# Nanobody mutations at the interface with UPF0102 protein GP5015_1159

The target was the bacterial UPF0102 protein GP5015_1159.

Target sequence: MGELKEQLARRYLERQGLQHIDSNYNAPCGEIDLIMNEGNAALVFVEVRHRSQNRYGGAALSVDKRKQQRLQATAQHYLQAHPNRFASCRIDVIAIDGEQIRWIKNALDGF

Starting nanobody, numbered sequentially like the target: EVQLVESGGGLVQTGDSLRLSCAASGSIGTNYTGAWFRQAPGKQRELVARVLIDGTTDYADFAKVRFTISRDTAKQTVYLQMSSLRPEDTAVYYCAVKVQVRPYWGQGTQVTVSS

A model of the two together, with the target as the first chain:
């Protein structure tokens, strides 16, 4: 079930022009659902969220503080293992609510 | 740890210019994204501008013409040059930098534009 939603999110992002790098990256501090490349300029870490995890339509974009910290730590773990020269790195959220997909860029910090 | 110190805010008149500065007090290297945000009373914080690791800049629509973000990596400082200020630019302006995916935030500096 979660794998299907991750596949939907991946295909959505690929249709938006992003290139897939890895899925289900695991580290001692957490895991990241998708890792994508945007235009050879941004390394994008993606958290996929489902309707059952949503409290409000807009709040589907809200990630609690502990989850935010784990996402950031896991992304840092990946970056240490995979040096890169991208102009930016970011964490995005894909929120899936039934048939609607919302893509929130820079979901944790806004930049 | 890294701390960001903003300066340059204050009370000005419509049409005035201001330059905001933001200096990092710990080593952040040269590979960071810099940004300025603002938050007006009763509104959500919004991105004003950012400067990427390669020097590329992005601006919110309201800022594209009147504001310029820049940085001096040797001084670890991010700037926001604001021109032709309007009362709707009144807000607390926050500096931010991001090293990889780790953000650091300043405490904010008030900009007030009177008619």
């Amino acid at each position: 079930m979660g794998e299907l939603k991750e596949q939907l999110a991946r295909r959505y992002l690929e249709r938006q022009g992003l290139q897939h790098i890895d899925s289900n990256y695991n580290a001692p501090c957490g895991e990241i659902d998708l890792i994508m490349n945007e235009g050879n300029a941004a390394l994008v870490f993606v958290e996929v969220r489902h309707r059952s995890q949503n409290r409000y339509g807009g709040a589907a974009l809200s990630v609690d503080k502990r989850k935010q910290q784990r996402l950031q730590a896991t992304a840092q773990h990946y970056l240490q293992a995979h040096p890169n020269r991208f102009a930016s790195c970011r964490i995005d959220v894909i929120a899936i609510d039934g048939e609607q997909i919302r893509w929130i860029k820079n979901a944790l910090d806004g930049f | 740890e890294v701390q960001l110190v903003e300066s340059g805010g204050g009370l000005v008149q419509t049409g005035d210019s201001l330059r905001l500065s933001c200096a990092a007090s710990g080593s952040i290297g040269t590979n960071y994204t810099g940004a300025w945000f603002r938050q007006a009373p009763g509104k959500q914080r919004e991105l004003v501008a950012r400067v990427l690791i390669d020097g590329t800049t992005d601006y919110a629509d309201f800022a594209k013409v009147r504001f310029t973000i820049s940085r001096d990596t040797a001084k670890q400082t991010v700037y926001l040059q604001m021109s032709s200020l309007r009362p709707e630019d009144t807000a607390v302006y926050y500096c931010a930098v991001k090293v990889q995916v780790r953000p650091y935030w300043g405490q904010g500096t008030q900009v007030t534009v009177s008619s």

All structures and binding effects here were computed, and only experiments could confirm them.

## The CDRs at target A87 and F111

The first mutant combined A35P in CDR1 with R102A in CDR3. A35 had rested against F111, the target's C-terminal residue, while R102 only grazed target Q76. The predictions placed this mutant far below the starting nanobody, which remained the working design, the base for further mutations. No reliable complex emerged. Proline may have distorted the backbone beside F111, although R102A could also have contributed.

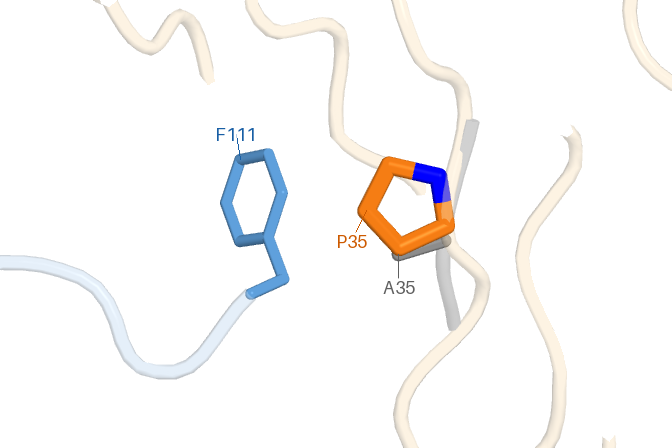
A35P beside target F111, with the old side chain in gray, the new one in orange and target residues in blue. Only one of the repeated predictions is pictured each time, with dashes for its possible hydrogen bonds; the description keeps to bonds found in a majority of the models.

Next came D54L in CDR2 with K98R in CDR3. D54 had touched target A87. K98 had formed a salt bridge with target D109, hydrogen-bonded to the backbone of C89 and F111, and packed against F111. The predicted effect on binding was severely detrimental, and the nanobody had no well-defined position on the target. Arginine keeps the charge, but its broad, flat end may not fit where lysine did. D54L was not tested separately.

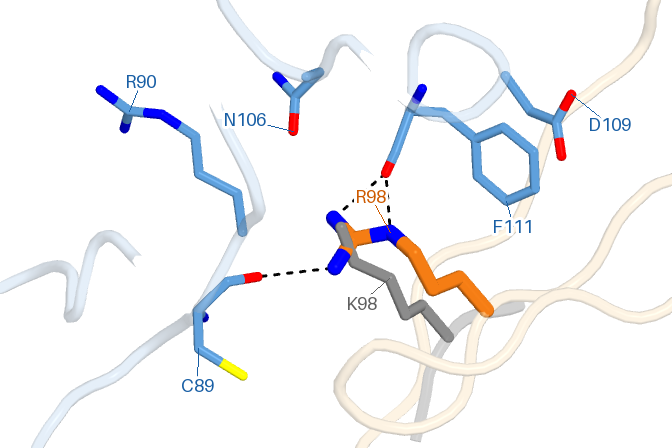
K98R among target C89, R90, N106, D109 and F111.

L52V shortened a CDR2 side chain that lay against target A87. We'd expect this mutant to bind more strongly, and it became the working design. V52 kept the A87 contact and added target S88. The more compact side chain probably let CDR2 settle closer to the point where this target loop enters a strand.

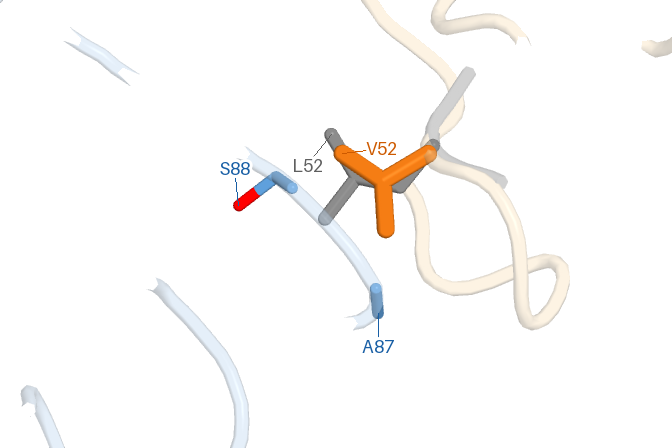
L52V next to target A87 and S88.

D54G was then combined with two CDR3 mutations, V101S and P103M. D54 had touched target A87, and P103 had leaned on D109 and F111. V101 had sat in a pocket lined by target F45, C89, I91 and the helix residues Q72, A75 and Q76, with its backbone hydrogen-bonded to Q76. This mutant ranked far below the working design in the predictions and gave no trustworthy complex. Serine would fill that largely nonpolar pocket poorly, and losing proline could loosen CDR3, but the individual effects were unresolved.

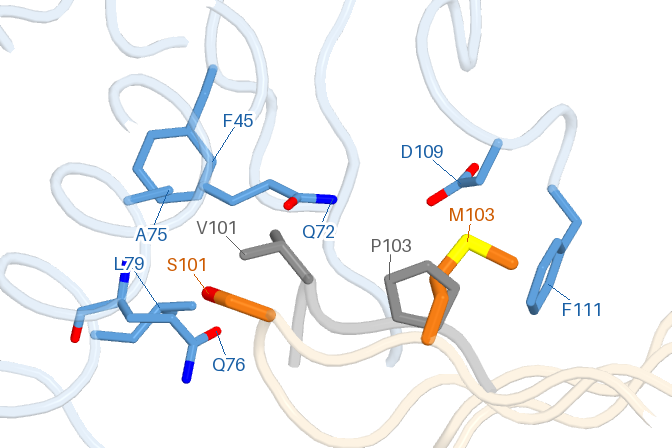
V101S and P103M laid onto the earlier design's pose, near target F45, Q72, A75, Q76, L79, D109 and F111.

V52R with K98A altered both the contact with target A87 and S88 and the lysine linking target C89, D109 and F111. The computed effect was strongly unfavorable, with no dependable binding orientation. Alanine cannot make the lysine's salt bridge or side-chain hydrogen bonds, and arginine may be too long for position 52. Either could have been enough.

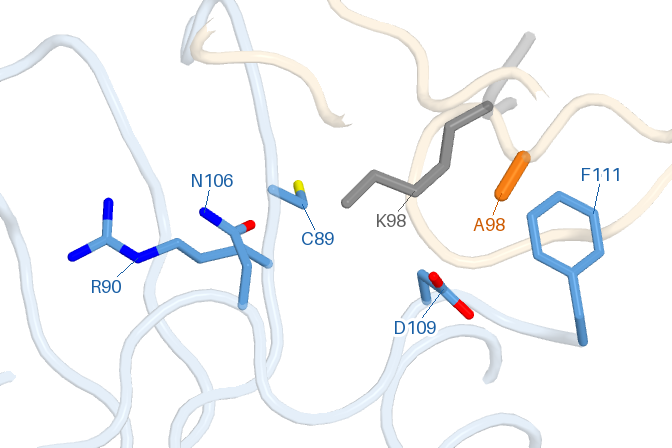
K98A with target C89, R90, N106, D109 and F111.

## Around the target's helix and C-terminus

Q100N removed one methylene from a CDR3 residue that hydrogen-bonded to target Q76 and packed against Q76 and L79. We'd expect weaker binding than the working design's. N100 preserved those contacts, but the backbone of neighboring V101 lost its hydrogen bond to Q76. Reaching the helix with a shorter side chain may have pulled the loop out of place.

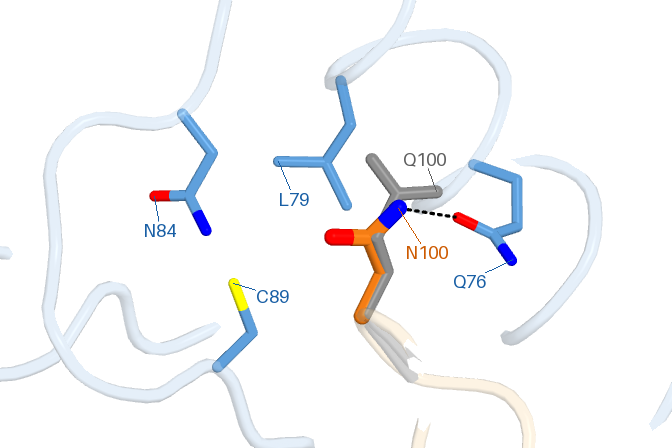
Q100N near target Q76, L79, N84 and C89.

A35S added a hydroxyl to the CDR1 alanine lying against target F111. Modelling put it far below the working design and found no convincing complex. Because this mutation stood alone, it showed how sensitive position 35 was. A small nonpolar surface seems to suit the phenyl ring, whereas a buried hydroxyl would give up water without an obvious partner.

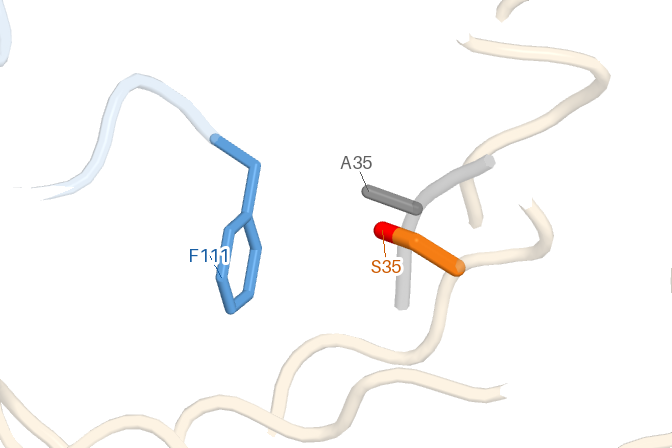
A35S beside target F111.

A96L enlarged another alanine touching target F111, this one at the base of CDR3. Its predicted effect was detrimental. L96 merely brushed target D109, while F111 lost its packing with the nanobody's T33 and A35 and its backbone hydrogen bond from K98. New contacts formed between nanobody R45 and target F111, T33 and target S88, and K98 and target N106, but did not compensate. Leucine apparently took up the space the phenyl ring had occupied.

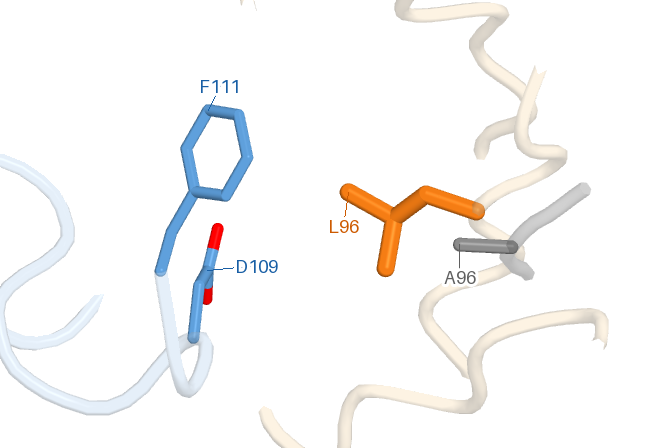
A96L with target D109 and F111.

V101L lengthened the CDR3 side chain in the pocket between the target's helix and F45, C89 and I91. For this mutant we'd expect much weaker binding. L101 reached target L79 and R90 but lost Q72 and Q76, including the backbone hydrogen bond. Elsewhere, nanobody R50 gained packing on target F111, but V52 left A87, and the hydrogen bonds from K98 to C89 and from Q100 to Q76 disappeared. Leucine seems to have fitted only by shifting the surrounding interface.

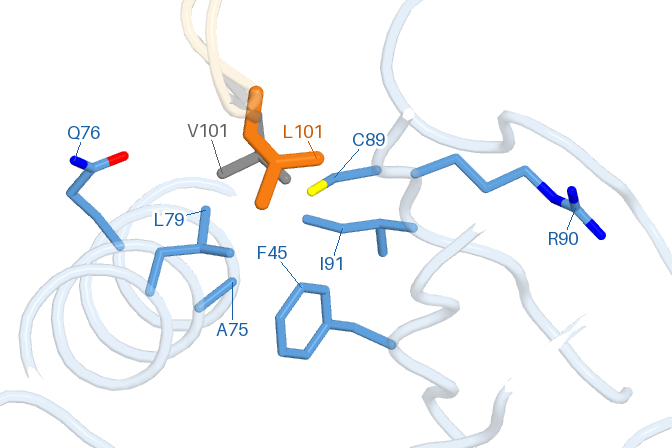
V101L among target F45, A75, Q76, L79, C89, R90 and I91.

## CDR2 and the target's F86–S88 stretch

V52L, I53V and D54W changed consecutive CDR2 residues, all touching target A87. V52 had also contacted S88, and I53 had made a backbone-to-backbone hydrogen bond with A87. The calculations ranked the mutant far below the working design. V53 and W54 still touched A87, and nanobody K98 gained packing on target D109, but L52 made no lasting contact and the backbone bond was gone. CDR2 had probably slipped, though no single mutation could be blamed.

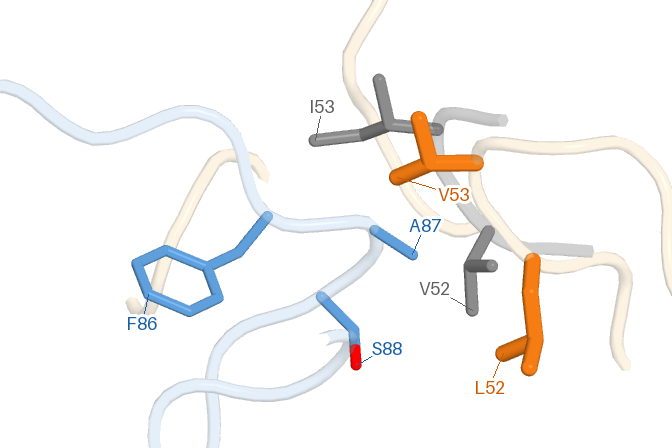
I53V and V52L alongside target F86, A87 and S88.

N31R in CDR1 was paired with I53N in CDR2. N31 had made no persistent contact, while I53 had packed on target A87 and bonded to its backbone. The predicted effect was favorable, and both mutations entered the working design. R31 hydrogen-bonded to the backbone of target F86. N53 kept the isoleucine's interactions and added another hydrogen bond to the A87 backbone. A loop's exposed backbone offers good partners for polar side chains, so either mutation, or both, could have helped.

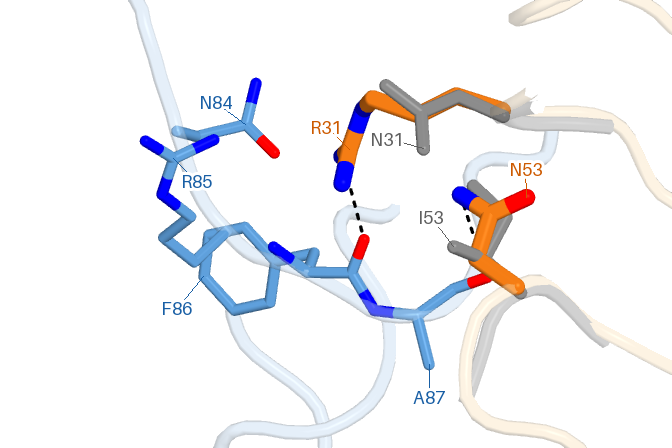
I53N and N31R near target N84, R85, F86 and A87.

R50S and V52H in CDR2 came together with A96D in CDR3. In the working design, R50 hydrogen-bonded to the backbone of target F111, V52 touched A87 and S88, and A96 packed against F111. We'd expect far weaker binding here, and no clear pose was found. Serine probably could not reach as arginine had, histidine added bulk, and aspartate put a charge beside the phenyl ring. Their shares could not be separated.

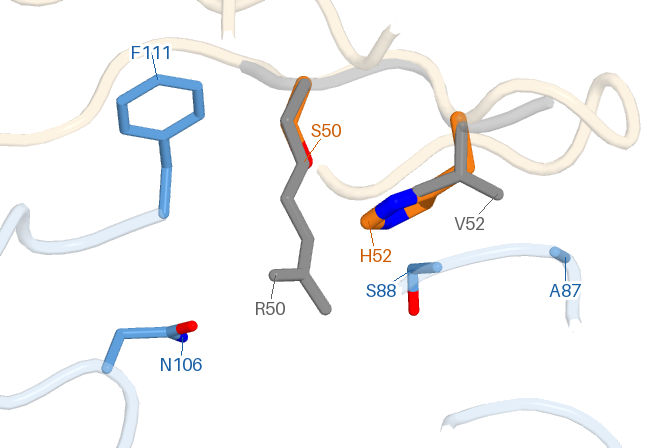
V52H and R50S laid onto the earlier design's pose, with target A87, S88, N106 and F111.

D54N removed the charge from the CDR2 aspartate touching target A87. The predictions placed it about level with the working design, which kept D54. N54 made the same contact, suggesting that the negative charge mattered little there.

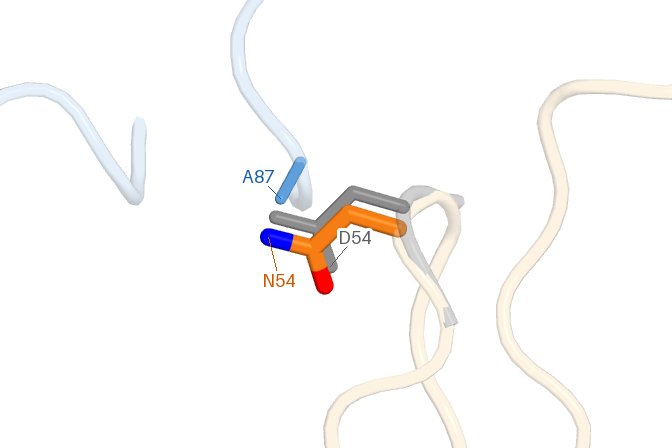
D54N beside target A87.

## The CDR3 pocket and the neighboring loops

N53Y and D54E in CDR2 were combined with V101T in CDR3. N53 and D54 had touched target A87, with N53 also bonding to its backbone. V101 now contacted target F45, A75, Q76, C89, R90 and I91. The computed effect was strongly detrimental. Y53 and E54 stayed against A87, but the hydrogen bonds from position 53 vanished and V52 lost target S88. T101 retained only F45, C89 and I91. Threonine has valine's shape, so its polarity may have cost the helix contacts, although the CDR2 mutations could also have moved the nanobody.

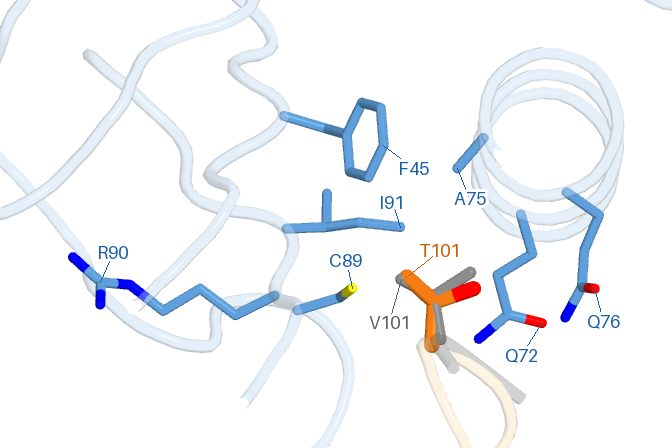
V101T among target F45, Q72, A75, Q76, C89, R90 and I91.

V52L, V101S and P103I replaced the valine at target A87 and S88, the valine in the pocket, and the proline against target D109 and F111. We'd expect this mutant to bind far more weakly than the working design. It had no credible pose. V52L undid an earlier predicted gain, and serine again left less nonpolar surface for the pocket. Since V101S and the loss of P103 always occurred together, their effects remained entangled.

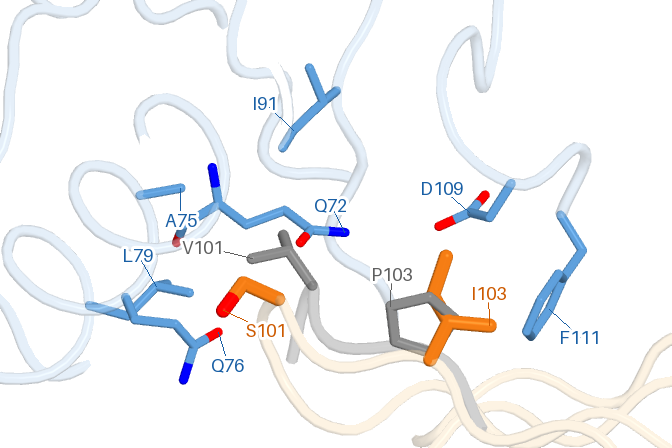
V101S and P103I laid onto the earlier design's pose, near target Q72, A75, Q76, L79, I91, D109 and F111.

V101L returned with R102T, changing the pocket valine and the adjacent arginine that skimmed target Q76. Modelling placed the pair below the working design. L101 again traded target Q76 for L79, and its backbone now bonded to Q72. T102 hydrogen-bonded to Q76, while Q100 lost its own bond to that residue. The predicted loss was smaller than for V101L alone, so threonine may have partly compensated, but the working design had also changed in between.

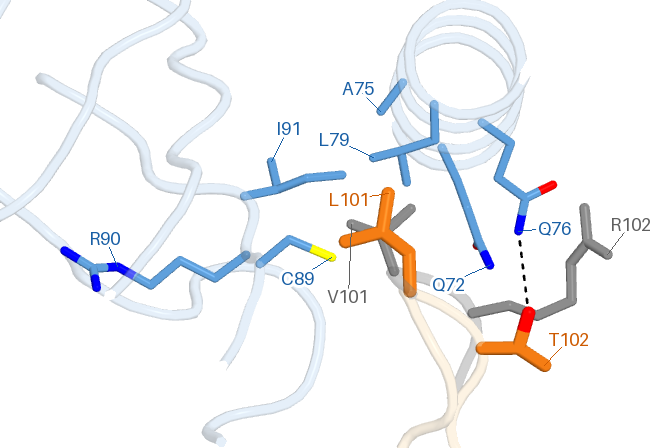
V101L and R102T with target Q72, A75, Q76, L79, C89, R90 and I91.

R50P and V101I replaced the arginine bonded to the backbone of target F111 and the valine in the pocket. The predicted effect was unfavorable. I101 kept the valine's packing partners and added target L79, but lacked the backbone hydrogen bond to Q76. P50 had no sustained contact, and N53 lost its backbone-to-backbone bond with target A87. Proline may have disturbed CDR2, so isoleucine's own effect remained uncertain.

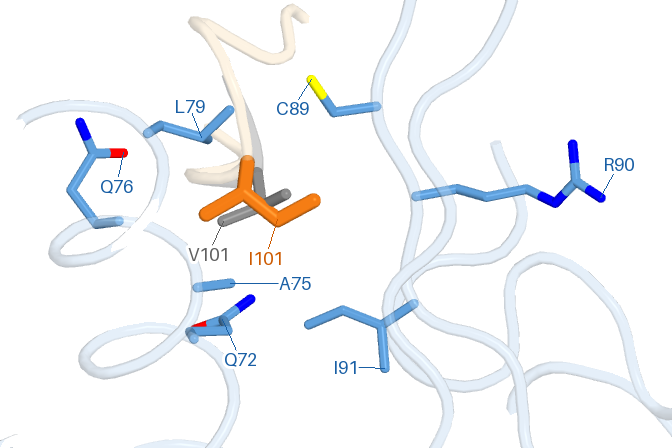
V101I among target Q72, A75, Q76, L79, C89, R90 and I91.

T33I, N53I and R102I put an isoleucine into each CDR. T33 had packed on target F111, N53 had packed on and bonded to A87, and R102 had scarcely reached Q76. We'd expect stronger binding than the working design's, and all three were kept. I33 touched both target S88 and F111, and I102 lay against Q72 and Q76. I53, the original residue, gave up asparagine's extra hydrogen bond but kept the backbone pairing with A87. Added nonpolar packing plausibly explains the gain, though no mutation was isolated.

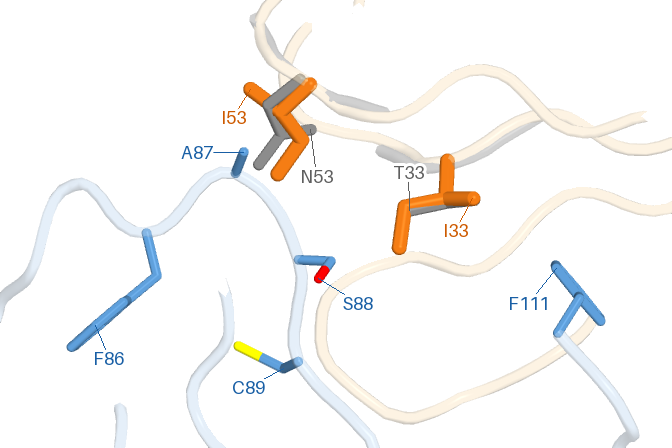
N53I and T33I with target F86, A87, S88, C89 and F111.

## What the target wants from a binder

The best design overall carried N31R, T33I, L52V and R102I. It was predicted to bind far better than the starting nanobody, with a confidently modelled interface.

Final sequence: EVQLVESGGGLVQTGDSLRLSCAASGSIGTRYIGAWFRQAPGKQRELVARVVIDGTTDYADFAKVRFTISRDTAKQTVYLQMSSLRPEDTAVYYCAVKVQVIPYWGQGTQVTVSS

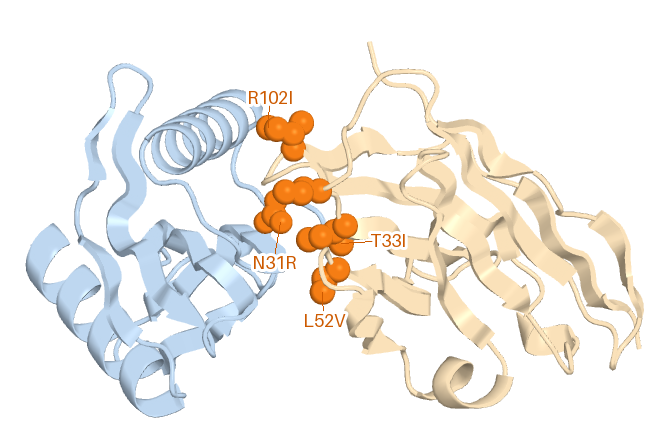
The whole final complex, with the target in pale blue, the nanobody in pale orange and side chains that differ from the start as orange spheres.

The predictions favored a snug nonpolar cradle for target F111. Small alanines at nanobody positions 35 and 96 left room for the ring, with I33, P103 and the framework residues F37 and W105 around it. K98 and R50 supplied the polar contacts, pairing with target D109 and the nearby backbone.

At the pocket beside the target's helix, they favored valine at nanobody position 101, flanked by a glutamine at 100 bonded to target Q76 and an isoleucine at 102 lying along the helix. At target F86–S88, they favored a compact valine at 52 and backbone pairing from 53, which both isoleucine and asparagine supported. R31 offered a further backbone hydrogen bond, and position 54 accepted aspartate or asparagine.

The clearest things to avoid, judging from the predictions for single mutations, were a hydroxyl at 35, leucine at 96 or 101, and a shorter side chain at 100. Replacing R50, K98 or P103 also went with predicted losses, but always alongside other mutations, so the case for keeping each was less direct.